The target is Topoisomerase I damage affected protein 2 from Agaricomycotina: MMSPTGLRSPSNPRSAAASPRPSFDSDLLRAYMKKLLQSTLQTATWPPARERDRVKAWMKEIGERVKERMLEIQPRGYKYIVMTQINENLGQGGRADMVCHWEDTDTVAQEMFANESIICICVAFAVRTI

The starting binder is an antibody Fv, with each chain numbered sequentially: VH: EVQLVESGGGLVQPGGSLRLSCAASEFDIELFGMSWVRQAPGKGLEWVSVINTLGETYYADSVKGRFTISRDSSKNTLYLQMNSLRAEDTAVYYCARAKLRYIFEYWGQGTLVTVSS VL: DIQMTQPPSPLFASVGDRVTITCRASQSIRDELAWYQQKPGKAPKLLIYKASTLESGVPSRFSGSGSETEFTLTISSLQPDDFATYYCQQTYELPLTFGQGTKVEIK

A model of the two together, with the target as the first chain:
């Protein structure tokens, strides 16, 4: 079309003209989450008890980066919740699931990372606000 | 610790070209927004360009069409290709890492570009 | 474009003074304002973002306030390390713009 532009909706700093989309692109987020988890945790090992603040720091960093990416994807119109869990990998099994009552514009993205020493699950919720 | 090291500055004639580099360490450059900000000698800060984590690029009007921001993931390096340089482009050029889209949390020490005949 | 205005430099002060630097936006930017400190020959350093959130590692004598169009950076008790130039920046929309800077000099 006429404005090849580029015209992805968002051409200018003032986003109102770009008419907020009712849905959040969770595929775009999952790609980022996968790279982030690998980059952050690739060499991570479960720390000794006196160094456990390191796990807290990893969870905080992952959560902040995912949240900031979500704000880049949709800066307005959503509330975001990012949950990060890191466990020591002892070869144990586990399963988790989730049941939601939400609208078509609400979505969730989940990614997992594991190495020989740790398991990390990151879940990001995008909930449309009125 | 996060480090950003700019290079590629120097003396150039009006109409000439330069490519600035910003080598990033201790983080993956693709996971953060990155920006160029310049400061003419004795003057204030002026935003030049930004590339966000989506790969979208934006420019100040004064450089649009002449400057190109890019990054190379394999070298963990941000670039600024500057063409058709003018005297008013003379400045120290800083590389910065952004958070929350446009907040510049880490800065390099800058590289000087002088455009003079 | 959003213009950011800071008072003329320099602002003279003594160690121990309460220093207030203002910044005005030409239109509402909500709380999307950052403050930077710059010393001669050095890169800027982030102090405050989102108008009032202190960056990690920044001394608690620095604080920010304001919203919409009027913003203030306050140094509660000026220290020798605080003599520098301070810039505000709107982070609300492109093109990103800075104030012209306010230099705090020893009286």
């Amino acid at each position: 079309m006429m404005s090849p532009t580029g015209l992805r909706s968002p051409s200018n700093p003032r986003s109102a003209a770009a008419s907020p989309r009712p849905s959040f692109d969770s595929d775009l987020l999952r790609a980022y989450m996968k790279k982030l988890l690998q980059s952050t945790l690739q060499t991570a090992t479960w720390p000794p008890a006196r160094e456990r603040d390191r796990v807290k720091a990893w969870m905080k960093e992952i959560g902040e980066r995912v949240k900031e990416r979500m704000l880049e994807i949709q800066p307005r119109g959503y509330k975001y919740i990012v949950m990060t869990q890191i466990n020591e990998n002892l070869g144990q099994g586990g399963r988790a699931d989730m049941v939601c009552h939400w609208e078509d514009t609400d979505t969730v993205a989940q990614e997992m990372f594991a190495n020989e020493s740790i398991i990390c699950i990151c879940v990001a919720f995008a909930v449309r606000t009125i | 610790e996060v480090q950003l090291v700019e290079s590629g500055g120097g003396l150039v004639q009006p109409g000439g070209s330069l490519r600035l580099s910003c080598a990033a360490s201790e983080f993956d450059i693709e996971l953060f927004g990155m920006s160029w900000v310049r400061q003419a000698p004795g003057k204030g800060l002026e935003w030049v360009s930004v590339i966000n984590t989506l790969g979208e690029t934006y420019y100040a009007d004064s450089v649009k069409g002449r400057f190109t921001i890019s990054r190379d993931s394999s070298k963990n390096t941000l670039y600024l290709q500057m063409n058709s340089l003018r005297a008013e482009d003379t400045a120290v050029y800083y590389c910065a890492r952004a958070k929350l889209r446009y907040i510049f949390e880490y800065w390099g020490q800058g590289t000087l570009v002088t455009v003079s005949s | 474009d959003i213009q950011m205005t800071q008072p003329p430099s320099p602002l003279f002060a003594s160690v121990g003074d309460r220093v207030t630097i203002t910044c005005r936006a030409s239109q509402s930017i909500r709380d999307e304002l950052a403050w930077y400190q710059q010393k001669p020959g050095k890169a800027p350093k982030l102090l405050i973002y989102k108008a009032s959130t202190l960056e990690s590692g920044v001394p608690s004598r620095f604080s920010g306030s304001g919203s919409e169009t009027e913003f203030t950076l306050t140094i509660s008790s000026l220290q020798p390390d605080d003599f520098a130039t301070y810039y505000c920046q709107q982070t609300y929309e492109l093109p990103l713009t800075f104030g012209q800077g306010t230099k705090v000099e020893i009286k």

The site is a helical surface of the target, running from L28 to S39 and from E61 to I73. All structures and outcomes here are model predictions, untested by experiment. Each variant is built on, and compared with, the running best.

Might the variant with heavy-chain L31K and Y58E be expected to bind more poorly? Yes, much more poorly. L31, in CDR-H1, packs against target Y32, K35 and L36, while Y58, in CDR-H2, makes no steady contact. The variant has no reliable placement. A lysine beside target K35 plausibly trades hydrophobic packing for repulsion, though Y58E may contribute.

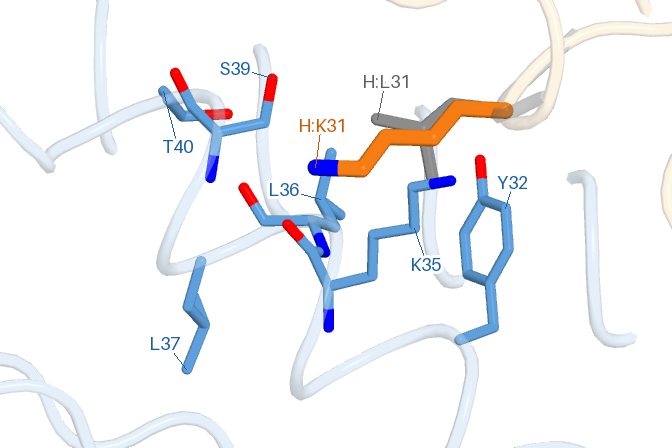
Heavy-chain L31K laid onto the earlier pose near target Y32, K35 and L36, with the old side chain gray, the new one orange and target residues blue. These views use one predicted model apiece and draw its polar contacts as dashes; the text counts only contacts that most of the models share.

Do heavy-chain Y58F and light-chain E93M improve binding? No, predicted binding is worse. Neither original residue touches the target consistently, so the contacts do not explain why the pose becomes uncertain.

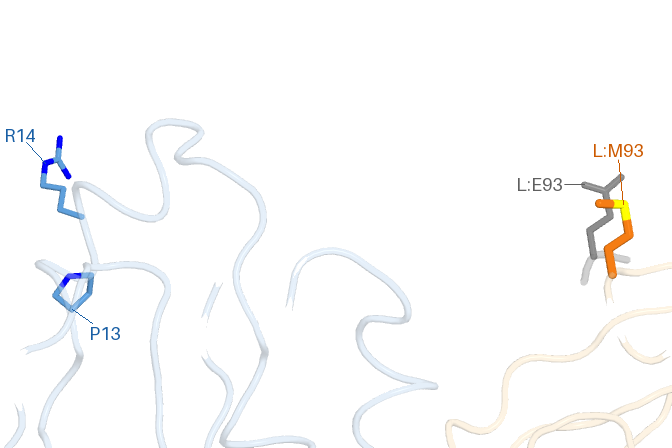
Light-chain E93M with target P13 and R14.

If light-chain R30Y went into the binder, would the complex be more or less stable? Less stable, the model predicts. This CDR-L1 arginine lies near target R76, so removing its charge looks helpful. Yet the tyrosine variant finds no dependable pose, for reasons the contacts leave open.

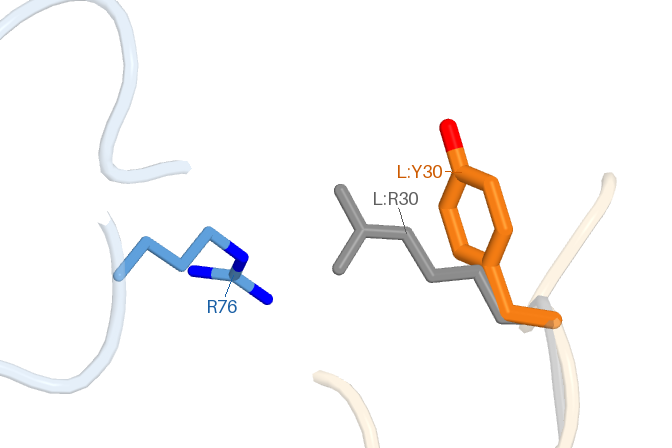
Light-chain R30Y laid onto the earlier pose beside target R76.

Might heavy-chain L54V be expected to weaken binding? Yes, greatly. L54, in CDR-H2, rests against target L28 and R69, and with valine the docking is unresolved. The shorter side chain probably cannot reach as well.

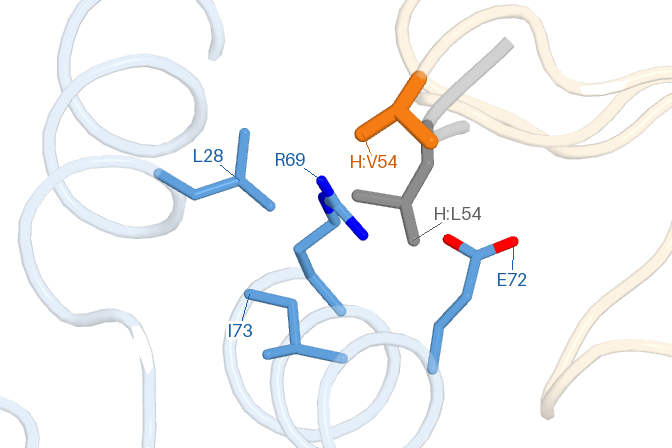
Heavy-chain L54V with target L28, R69, E72 and I73.

Do heavy-chain T53S and light-chain Y92L improve binding? No, they are predicted to make it far worse. T53 packs against target Y32, R69 and E72 and hydrogen-bonds to the last two, whereas light-chain Y92 only grazes target R76. No clear pose survives. Serine keeps the hydroxyl but lacks a methyl that may matter for packing, although the two mutations cannot be separated.

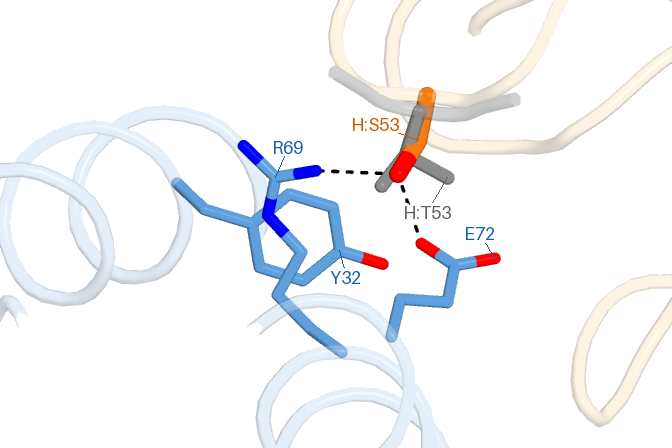
Heavy-chain T53S with target Y32, R69 and E72.

With heavy-chain L100R, would the complex be more or less stable? More stable in the model, and this becomes the running best. In CDR-H3, leucine packs on target E68 and makes a backbone hydrogen bond to it. Arginine keeps the packing and exchanges that bond for a salt bridge, though it sits near target K67.

Elsewhere, heavy-chain L54 gains target I73, and heavy-chain K99 gains a backbone hydrogen bond to target R65. Heavy-chain R101 leaves target E72, and both it and light-chain R30 move clear of target R76. The benefit may owe as much to this rearrangement as to the salt bridge.

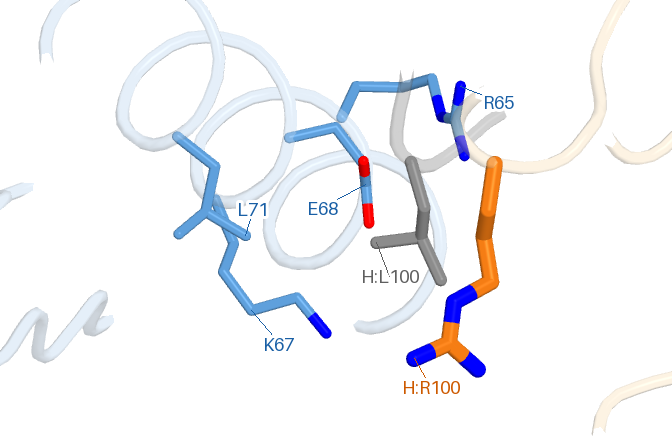
Heavy-chain L100R with target R65, K67 and E68.

Might the heavy-chain T53N variant be expected to bind more poorly? Yes, by a wide margin. Threonine packs on target Y32 and E72 and hydrogen-bonds to R69 and E72, but with asparagine the antibody cannot be placed convincingly. Polarity alone seems insufficient, which suggests that threonine's compact, branched shape matters.

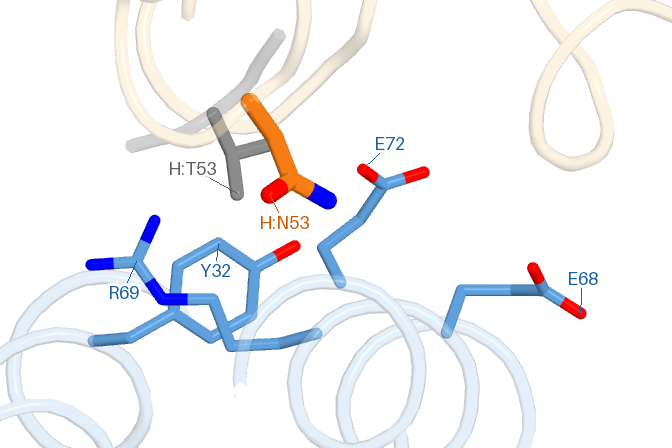
Heavy-chain T53N with target Y32, R69 and E72.

Does heavy-chain R100E improve binding? No, predicted binding falls sharply. Glutamate replaces the salt bridge partner of target E68 with a like charge, and the pose is no longer well defined. Repulsion from target E68 and nearby E64 probably outweighs any attraction to K67.

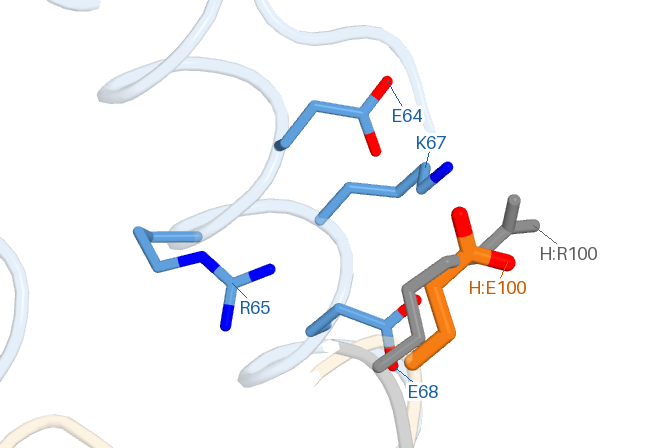
Heavy-chain R100E laid onto the earlier pose near target E64, K67 and E68.

Would heavy-chain N52R make the complex more or less stable? Much less stable, by prediction. N52 packs against target E72, so a positive charge seems appealing, yet no trustworthy pose emerges. Arginine may be too long for this part of CDR-H2.

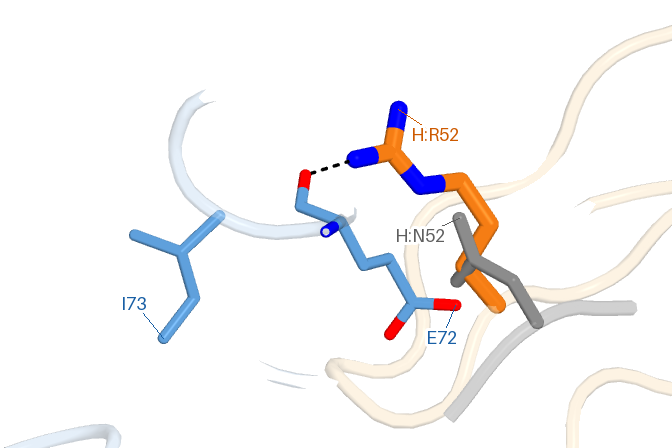
Heavy-chain N52R with target E72 and I73.

Might heavy-chain A98L be expected to weaken binding? No; it should bind better, and it joins L100R in the running best. Alanine and leucine alike only brush target R65, and heavy-chain R100 even loses its salt bridge to target E68. The contacts do not account for the gain, though leucine might support the shape of CDR-H3.

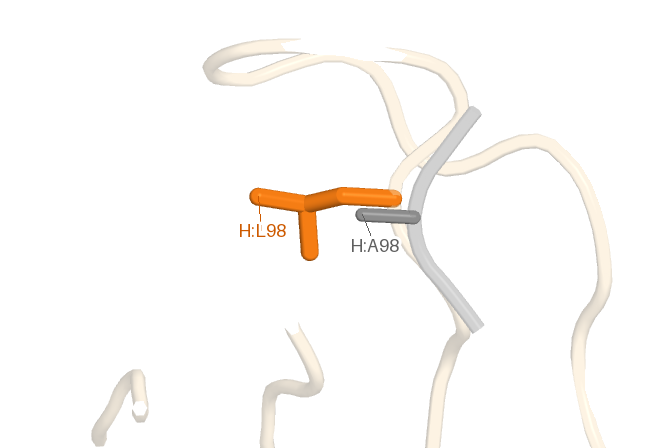
Heavy-chain A98L, with no target residue close enough to be drawn.

Do heavy-chain F32W and K99N improve binding? No, the prediction is worse. Tryptophan packs on target R65 as phenylalanine does, but asparagine loses the backbone hydrogen bond that K99 makes to it. Heavy-chain R100 draws away from target K67 and E68, while heavy-chain L54 regains target L28. A looser CDR-H3 grip could be responsible, and either mutation might cause it.

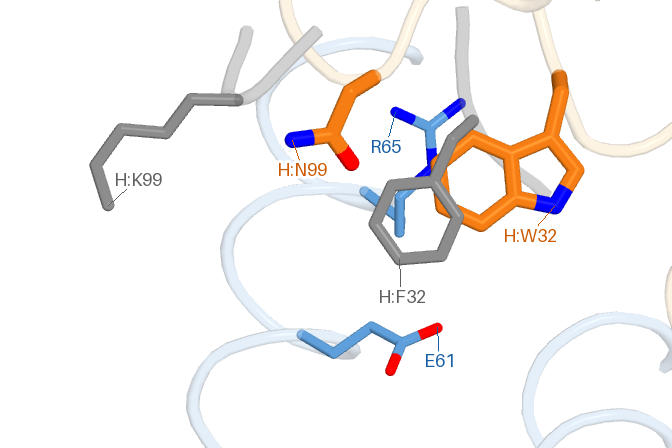
Heavy-chain F32W and K99N with target E61 and R65.

If heavy-chain L54Y and K99Y went in, would the complex be more or less stable? Far less stable in the model. L54 now packs on target R69, E72 and I73, and K99 hydrogen-bonds to target R65. With two tyrosines the arrangement becomes doubtful, perhaps through crowding at either position.

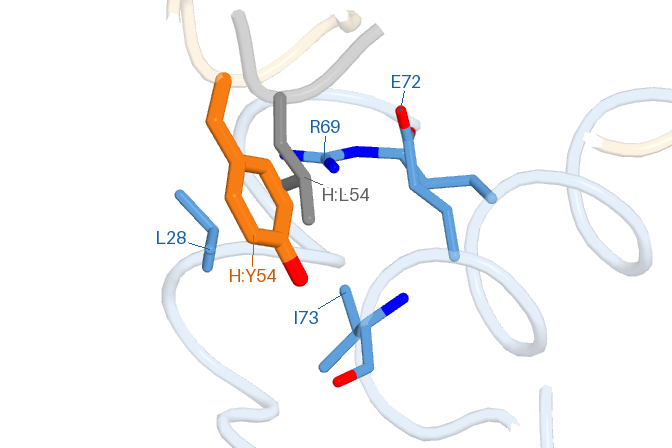
Heavy-chain L54Y with target L28, R69, E72 and I73.

Might the variant with heavy-chain L54F and R100H be expected to bind more poorly? Yes, far more poorly. It alters the packing on target R69, E72 and I73 as well as on E68, and yields no credible pose. Alongside valine and tyrosine, this suggests that position 54 suits leucine's size, though histidine may share the blame.

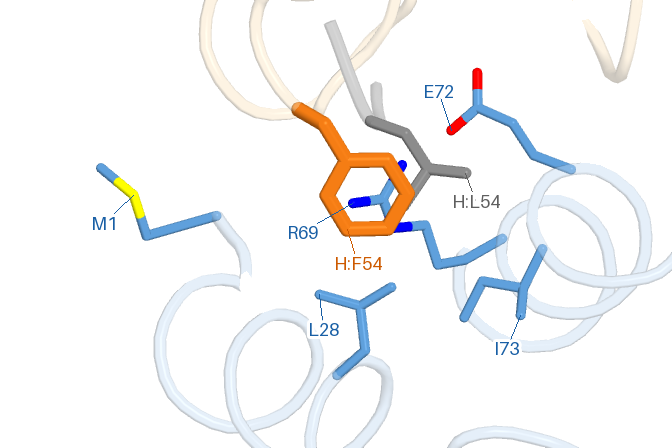
Heavy-chain L54F with target L28, R69, E72 and I73.

Do heavy-chain R100F and light-chain L94R improve binding? Yes, predicted binding improves, and both enter the running best. Phenylalanine packs on target E64 as well as E68, probably against their carbon chains, and removes the like charge beside target K67. Heavy-chain E105 gains a salt bridge to target R65, although heavy-chain R97 also approaches that arginine. Light-chain position 94 has no steady contact before or after, so F100 is the likelier cause, but it is not tested alone.

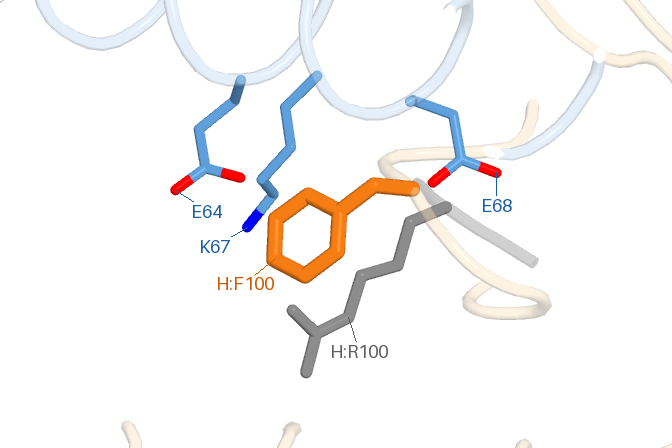
Heavy-chain R100F with target E64, K67 and E68.

With heavy-chain K99Q, would the complex be more or less stable? It is predicted to be less stable. The backbone hydrogen bond to target R65 persists, so the contacts offer no explanation. Lysine's charge may help near this acid-rich helix.

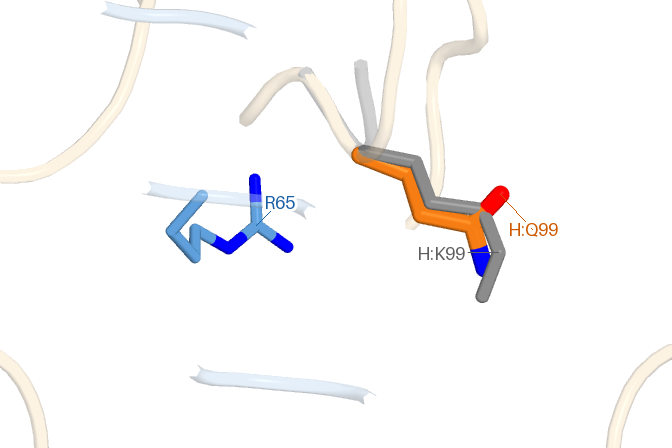
Heavy-chain K99Q with target R65.

The best design overall carries heavy-chain A98L and L100F and light-chain L94R. It is predicted to bind far better than the start, with moderate confidence in its interface: VH: EVQLVESGGGLVQPGGSLRLSCAASEFDIELFGMSWVRQAPGKGLEWVSVINTLGETYYADSVKGRFTISRDSSKNTLYLQMNSLRAEDTAVYYCARLKFRYIFEYWGQGTLVTVSS VL: DIQMTQPPSPLFASVGDRVTITCRASQSIRDELAWYQQKPGKAPKLLIYKASTLESGVPSRFSGSGSETEFTLTISSLQPDDFATYYCQQTYERPLTFGQGTKVEIK

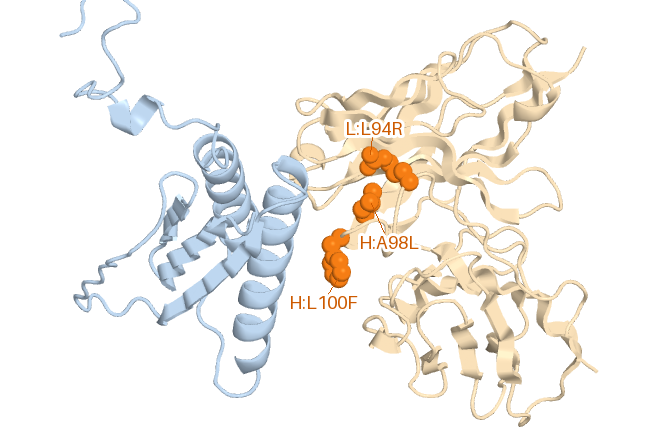
The final complex, with the target pale blue, the binder pale orange and the changed side chains as orange spheres.

The predictions favor an interface carried by the heavy chain. In CDR-H1, E30 pairs with target K35, hydrophobic L31 covers target Y32, K35 and L36, and F32 rests on target R65. CDR-H2 appears to need a close fit around target R69, E72 and I73, with asparagine at 52, threonine at 53 and leucine at 54. CDR-H3 does best with leucine at 98, lysine at 99, a large packing side chain at 100 against target E64 and E68, and E105 paired with target R65.

The predictions argue against an acid at heavy-chain 100, resizing heavy-chain residues 52 to 54, replacing heavy-chain K99 or light-chain R30 and, less certainly, a positive charge at heavy-chain 31.